Side-chain replacements in a minibinder against the tRNA modification GTPase MnmE

The target was the tRNA modification GTPase MnmE from Bacteroidota, possibly a single domain of it.

Target sequence: MNQDTICAMATAQGGAIGLIRISGSNAIGIADNLFAPAGNDKNFKSQKPYTLTFGRIFSGEEMIDEVLVSLFRSPHSYTGEDSVEITCHGSPYIMQQIMQLLIVNGCRVARPGEYTQRAFLNGKMDLSQAEAVADLIASSSASMHRLAMRSCMICCMM

Starting binder sequence: DDASLEDIIDRVAEEFKDDDDMQRALEELRKLVEKRGKEAANRRFRAFLKENASALAELRRNYDERTAEAIALFFFYKSLKRQ

A model of the two together, with the target as the first chain:
Amino acid sequence: MNQDTICAMATAQGGAIGLIRISGSNAIGIADNLFAPAGNDKNFKSQKPYTLTFGRIFSGEEMIDEVLVSLFRSPHSYTGEDSVEITCHGSPYIMQQIMQLLIVNGCRVARPGEYTQRAFLNGKMDLSQAEAVADLIASSSASMHRLAMRSCMICCMM
Amino acid sequence: DDASLEDIIDRVAEEFKDDDDMQRALEELRKLVEKRGKEAANRRFRAFLKENASALAELRRNYDERTAEAIALFFFYKSLKRQ
């Protein structure tokens, strides 16, 4: 299935730490266009899942921030799609610049609940689980159980 | 919970001993801790953790404890460098 690639801020702007998530068939390719790993021997596309790679995000020749990036490959991700997480400085300027770069390079901003919808459609959760996440969002509490990645869904709805 | 900044640095250094970039960053962090004083650095680190509690909680949902600590130390180091 060829679904468009979405992105969202997973954390509020203004702190020292910002988290941006990307999900979809082009997630890894789009991130690869923007992210330069610090080590000369490292190839982002061959990075082991669930590991962190230090490097830099560029807009053309301009370095935007030093970041930590991890990737997740289908079906071993929250949504069941290829996914990338970028951890950057949480300033509004940095986070907005990275989001704009992702959009210009082919991402769409996720709609509320869209990560959950994709997870459900890809068989990563059943309807009861999807409804439980919606209830947690309504309660404004992030009391998580087996859904360690449920906060991704909550944050992208913001 | 009661672990000092130095204890967390040591735990992360051991976990990621084969990561040259992490080792270099931790070495620079150790130098800054010595320069500023251990008690002052620990106060700053606890304030940093409090200011970033929601982001850190988000990270712990995706990563194990050692990795989340490594990320926290990396951004703590960056926050000290910007002063």

All structures and outcomes described here were predicted by computation, and none was tested experimentally.

The first variant, Phe48→Asn/Phe74→Met, was predicted to destabilize the complex severely. In the starting binder, Phe48 on helix 3 had rested against the target's loop residues Ala16 and Ile17, and Phe74 on helix 4 against the target's strand residues Phe54 and Leu68. The variant could not be placed reliably on the target, so its contacts were unknown. Removing aromatic rings from both nonpolar patches may have cost too much packing, though neither replacement could be blamed individually. The starting binder remained the parent sequence, the best design so far and the basis for the next variant.

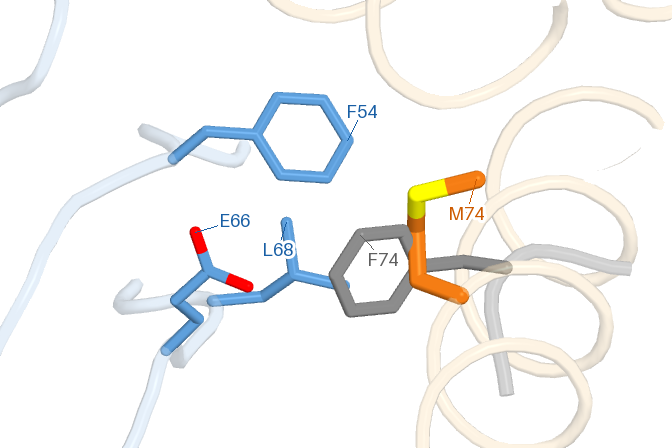
Binder Phe74→Met beside target Phe54, Glu66 and Leu68, with the old side chain in gray, the new one in orange and target residues in blue. In every panel, a dashed line is a polar contact in that particular model; some don't hold up in repeat predictions, and the text doesn't count them.

Leu59→Lys/Ile71→Phe brought a large predicted loss and was discarded. Leu59 on helix 3 had touched the target's Leu19, while Ile71 on helix 4 lay against the target's Leu52 and Leu68. Again no dependable pose emerged. A charge among hydrophobic residues is costly, and a rigid ring may not fit where isoleucine did, so either change could have been responsible.

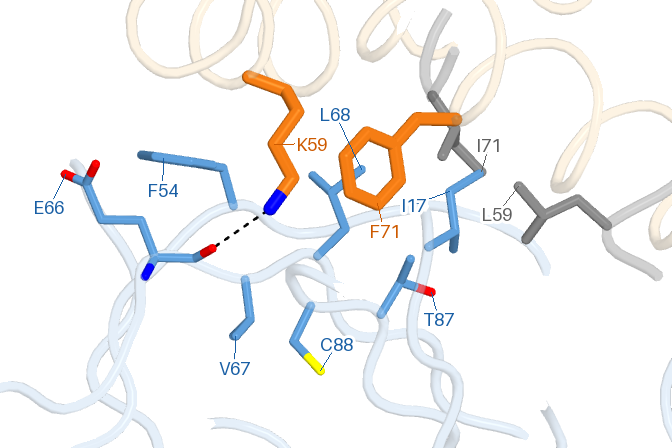
Binder Ile71→Phe and Leu59→Lys, with target residues including Ile17, Phe54, Leu68 and Thr87.

With Glu58→Leu/Lys78→Phe, the binder was far less likely to bind, by the model. Glu58 on helix 3 had packed against the target's Thr11 and formed a salt bridge with its Arg21. Lys78 on helix 4 had paired with the target's Asp65 and hydrogen-bonded to the backbone of its Glu66. Hydrocarbon side chains can supply none of these polar interactions, which may be why the docking became uncertain. The parent sequence was kept.

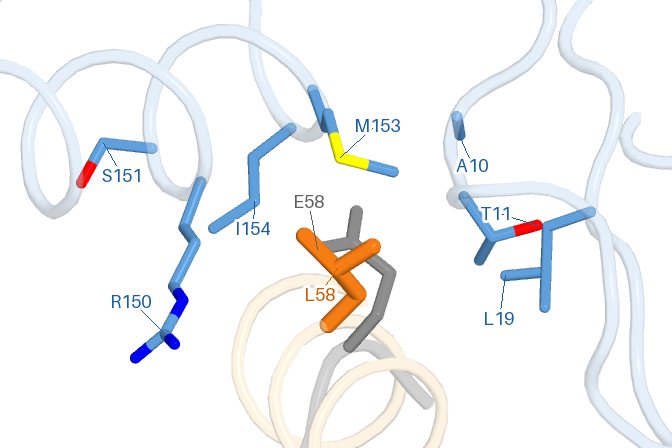
Binder Glu58→Leu near target Ala10, Thr11 and Leu19.

Phe75→His was predicted to stabilize the complex greatly. On helix 4, the phenylalanine had sat against the target's Ile17, Thr87 and Cys88. Histidine preserved that packing and added a hydrogen bond to Thr87, while the binder's Lys81 gained a salt bridge with the target's Glu66. The site seemed to suit a compact ring that could also satisfy a polar partner. His75 became part of the parent sequence.

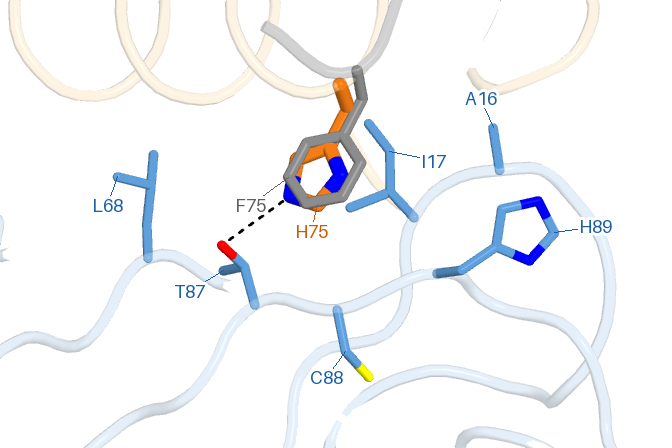
Binder Phe75→His among target Ile17, Thr87, Cys88 and His89.

Ala68→Thr was predicted to be tolerated, with no clear benefit, and was not retained. Neither side chain at this helix 4 position made lasting contact with the target. A hydrogen bond appeared between the binder's Asn52 and the backbone of the target's Ile17, but the overall prediction hardly moved.

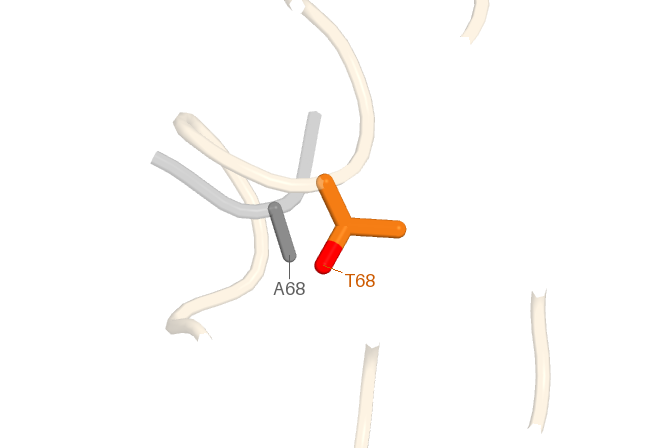
Binder Ala68→Thr, with no target residue near enough to be shown.

Asp19→Asn/Leu59→Ile gave a predicted gain. Asp19, in a binder loop, had only grazed the target's Leu52, whereas asparagine hydrogen-bonded to that residue's backbone. Unlike a carboxylate, an amide can donate a hydrogen bond, and it carries no charge to bury. Leu59 in this parent sequence had only brushed the target's Ile17 and Thr87, and isoleucine made similarly light contact with those and with its Leu19. Elsewhere, the binder's Phe16, Ala55 and Asn52 gained contacts with the target's Leu52, Thr11 and Ile17 backbone, respectively. The credit could not be divided between the replacements, and both were carried forward.

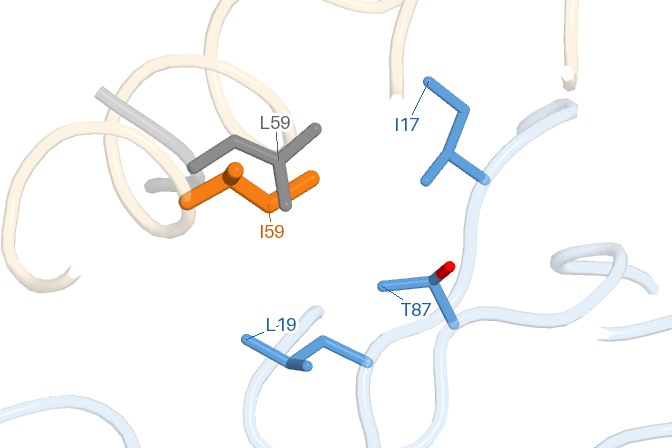
Binder Leu59→Ile beside target Ile17, Leu19 and Thr87.

Phe48→Leu/Ala70→Glu was predicted to be very damaging. Leucine scarcely reached the target's Ala16 and Ile17, which the phenyl ring had covered. At position 70 on helix 4, alanine and glutamate alike only skimmed the target's Leu52. The binder's His75 gained a hydrogen bond to the backbone of the target's Ala16, but the binder's Phe16 and Met22 lost their packing on the target's Leu52 and Phe54. Weaker loop packing, a charge near a hydrophobic patch, or both might explain the loss. Neither replacement was kept.

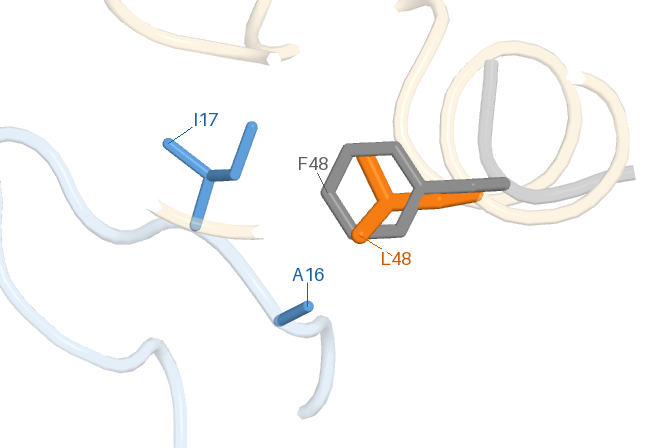
Binder Phe48→Leu next to target Ala16 and Ile17.

Tyr63→His was predicted to be advantageous. In the loop between binder helices 3 and 4, tyrosine had contacted the target's Ser70, Phe72 and Glu85, hydrogen-bonding to the serine and the glutamate. Histidine kept only the Phe72 packing and the bond to Glu85. However, the binder's Glu58, Ile59 and Asn62 now packed against the target's Leu19, Thr87 and Phe72, respectively, although the binder's Asn52 stopped packing on the target's Ala16. A smaller side chain may have let the end of helix 3 settle closer. His63 joined the parent sequence.

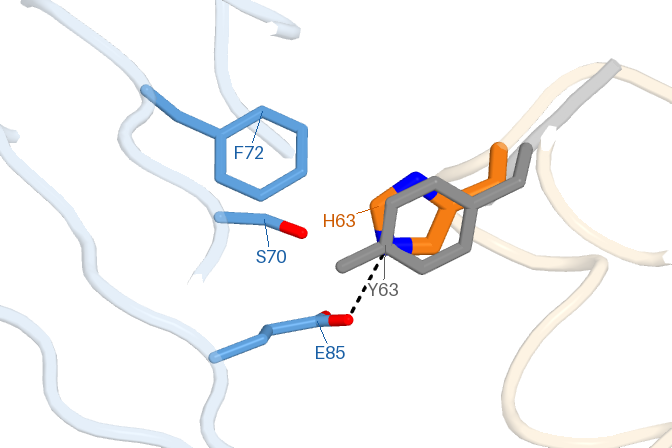
Binder Tyr63→His with target Ser70, Phe72 and Glu85.

Asn62→Thr produced neither a predicted gain nor a loss, and asparagine stayed. At the end of helix 3, threonine maintained the packing and hydrogen bond with the target's Glu85 but gave up contact with its Phe72. A hydroxyl could apparently stand in for the amide as a partner for the carboxylate.

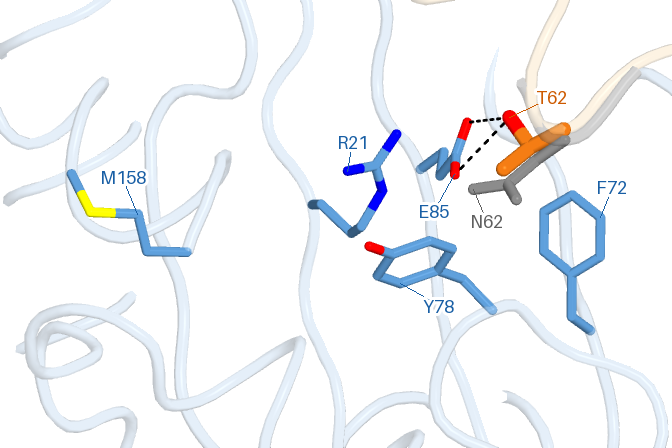
Binder Asn62→Thr near target Arg21, Phe72, Tyr78 and Glu85.

Asn52→Gln left the binder about as likely to bind, by the model. Both amides at this helix 3 position hydrogen-bonded to the backbone of the target's Ala16 and Ile17 and packed on Ile17. The longer glutamine also leaned on Ala16, and the binder's Ala25 reached the target's Phe54. These extra contacts brought no evident advantage, so the parent sequence stood.

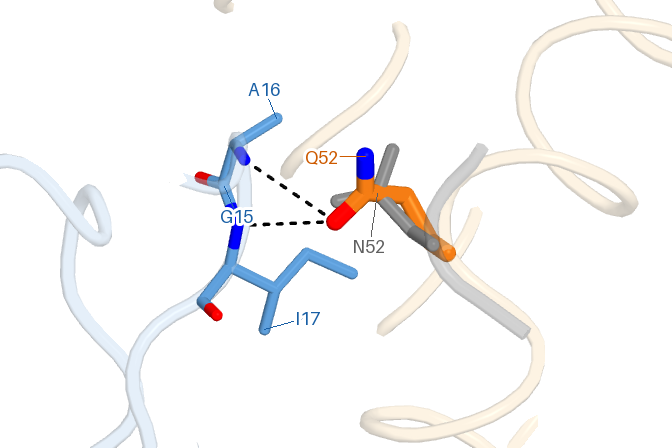
Binder Asn52→Gln against target Gly15, Ala16 and Ile17.

Phe16→Gln/Asn62→Thr was predicted to be tolerated but no better, and was set aside. Glutamine on helix 1 nearly lost the contact that Phe16 had made with the target's Leu52, and Thr62 again held the target's Glu85 without reaching its Phe72. The binder's Phe74 also drew away from the target's Glu66 and Val67. Since Thr62 alone had been neutral, the ring at position 16 appeared dispensable.

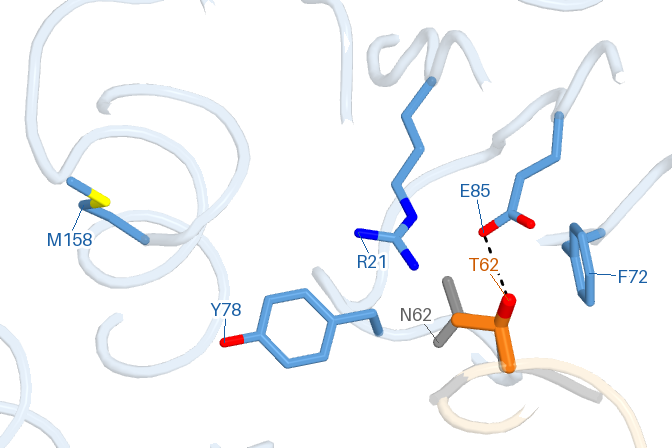
Binder Asn62→Thr, with target Phe72, Tyr78 and Glu85 among the surrounding residues.

For Asn52→Glu, the predicted stability of the complex was essentially unchanged, and the replacement was not adopted. Glutamate kept the hydrogen bonds to the backbone of the target's Ala16 and Ile17 and extended its packing from Ile17 to Gly15 and Ala16. Asparagine, glutamine and glutamate all have an oxygen that can accept a bond from a backbone NH, which may be why length and charge mattered little.

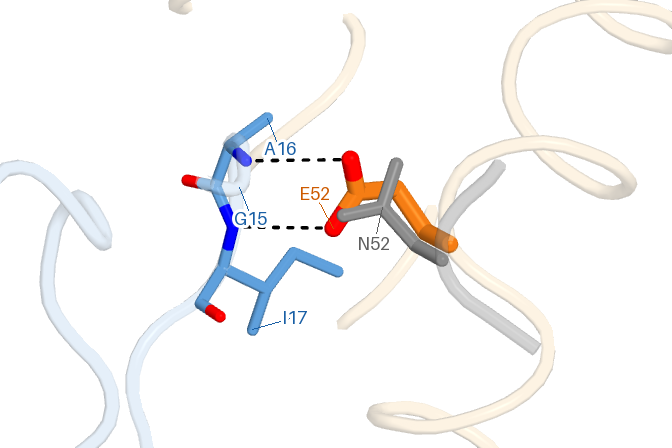
Binder Asn52→Glu alongside target Gly15, Ala16 and Ile17.

His75→Tyr/Lys78→Trp was predicted to destabilize the complex strongly and was rejected. Tyrosine kept histidine's packing partners and reached the target's His89, but its hydrogen bonds went to the backbone of the target's Thr87 and Cys88, in place of the earlier bond to Thr87. Tryptophan lay against the target's Glu66 and His89, giving up lysine's salt bridge to Asp65 and its bond to the Glu66 backbone. The binder's Ile71 also lost the target's Thr87, and the binder's Phe74 lost the target's Glu66 and Val67. The larger rings may have shifted helix 4, and the missing charge pair may have added to the cost.

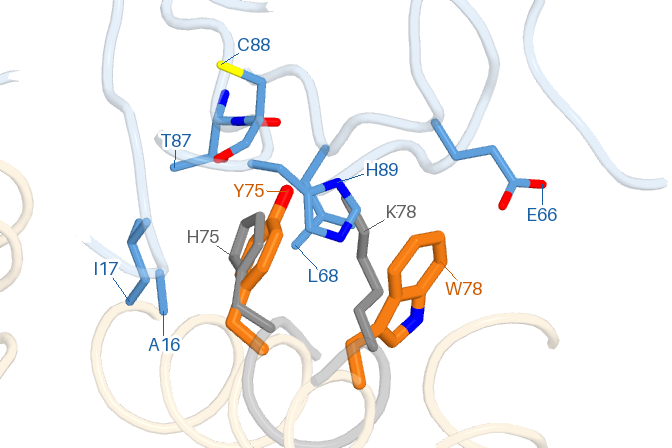
Binder His75→Tyr and Lys78→Trp, with target residues including Glu66, Thr87, Cys88 and His89.

His63→Leu was neutral in the prediction, and histidine was retained. Leucine packed against the target's Ser70 and Phe72 but could not hydrogen-bond to its Glu85. That bond was apparently replaceable. Because leucine matched histidine, which had outdone tyrosine, moderate size seemed more important here than polarity.

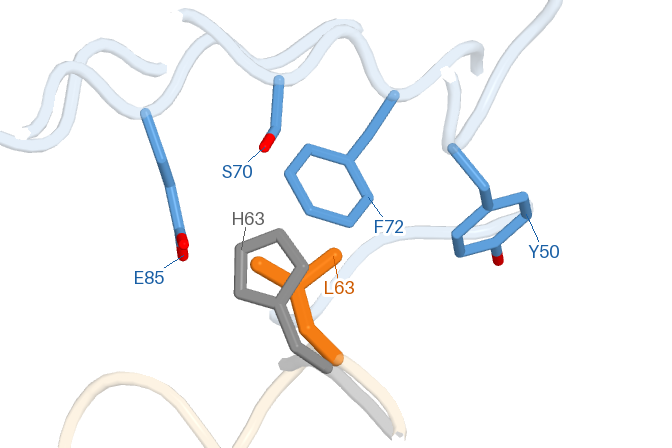
Binder His63→Leu near target Tyr50, Ser70, Phe72 and Glu85.

His63→Ala/His75→Gln resulted in a predicted loss. Alanine hardly touched the target's Phe72 and offered no bond to its Glu85. Glutamine still packed on the target's Ile17 and Thr87 but lost the Cys88 contact and the hydrogen bond to Thr87. The binder's Phe74 slipped off the target's Glu66 and Val67, while the binder's Ile59 and Asn62 gained contacts with the target's Leu19 and Tyr78 backbone. Either thinned-out site could have accounted for the decline, and both histidines stayed.

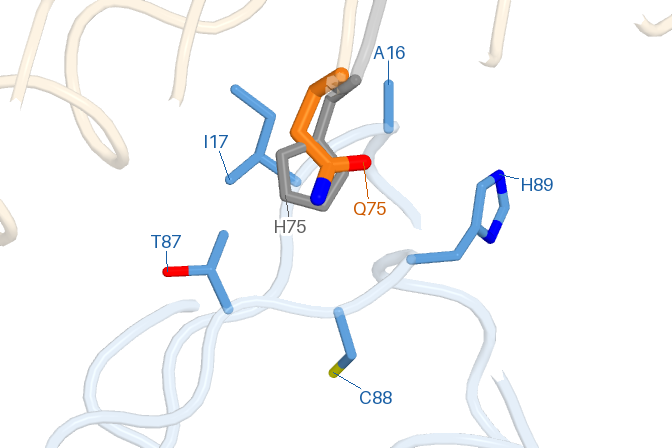
Binder His75→Gln with target Ile17, Thr87 and Cys88.

Phe74→Met was predicted to be tolerated, without improving on the parent sequence, which was kept. Methionine preserved the packing on the target's Phe54 and Leu68 and let go of its Glu66 and Val67, so a flexible hydrophobic chain seemed sufficient. This pointed to Phe48→Asn as the likelier cause of the first variant's large predicted loss, although the parent sequence had changed since then.

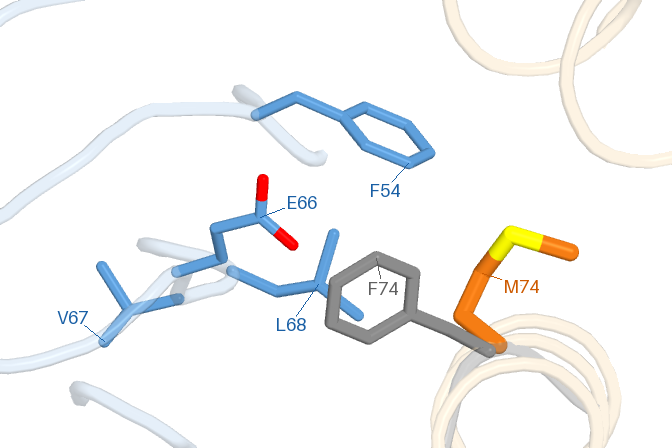
Binder Phe74→Met facing target Phe54, Glu66, Val67 and Leu68.

Glu58→Asp/Thr67→Asn made the binder less likely to bind, by the model, and was dropped. Glutamate had stretched across the target's Ala10, Thr11 and Leu19 and formed a salt bridge with its Arg21. The shorter aspartate packed only on Thr11, and a backbone hydrogen bond with Arg21 replaced the salt bridge. On helix 4, Asn67 kept threonine's contact with the target's Leu52 and added a bond to the backbone of its Tyr50. Lost reach at position 58 was the more plausible explanation, but it was not tested alone.

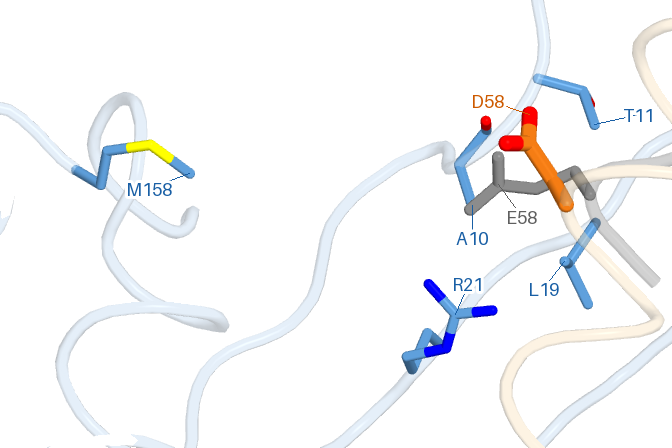
Binder Glu58→Asp near target Ala10, Thr11, Leu19 and Arg21.

The best design overall combined Asp19→Asn/Leu59→Ile/Tyr63→His/Phe75→His. It had a confidently modelled interface and was far more likely to bind, by the model, than the starting binder.

Final binder sequence: DDASLEDIIDRVAEEFKDNDDMQRALEELRKLVEKRGKEAANRRFRAFLKENASALAEIRRNHDERTAEAIALFHFYKSLKRQ

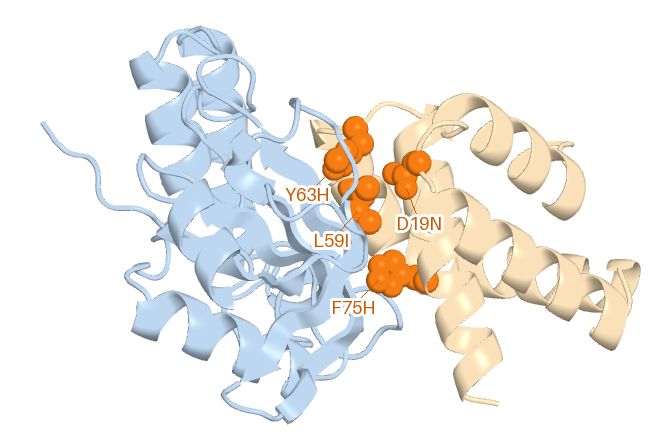
The whole final complex, with the target in pale blue, the binder in pale orange and the side chains that differed from the start as orange spheres.

Taken together, the predictions favored a binder whose helices 3 and 4 covered the target's nonpolar surface and met its polar groups with well-fitted partners. The clearest preference was for histidine at binder position 75, packing on the target's Ile17 and Cys88 and hydrogen-bonding to its Thr87. Position 63 favored a medium-sized side chain, histidine or leucine, against the target's Phe72. Position 74 accepted phenylalanine or methionine over the target's Phe54 and Leu68. Position 52 accepted varied hydrogen-bond acceptors for the backbone of the target's Ala16 and Ile17, and position 62 took asparagine or threonine for the target's Glu85.

Evidence from paired replacements was less certain. It favored Asn19 together with Ile59, and keeping Phe48 on the target's Ala16 and Ile17, Ile71 on its Leu52 and Leu68, Glu58 opposite its Arg21, and Lys78 opposite its Asp65. The predictions argued against breaking those salt bridges, shrinking the side chain at binder position 48, putting charges at 59 or 70 beside hydrophobic target residues, and introducing bulkier rings at 71, 75 or 78.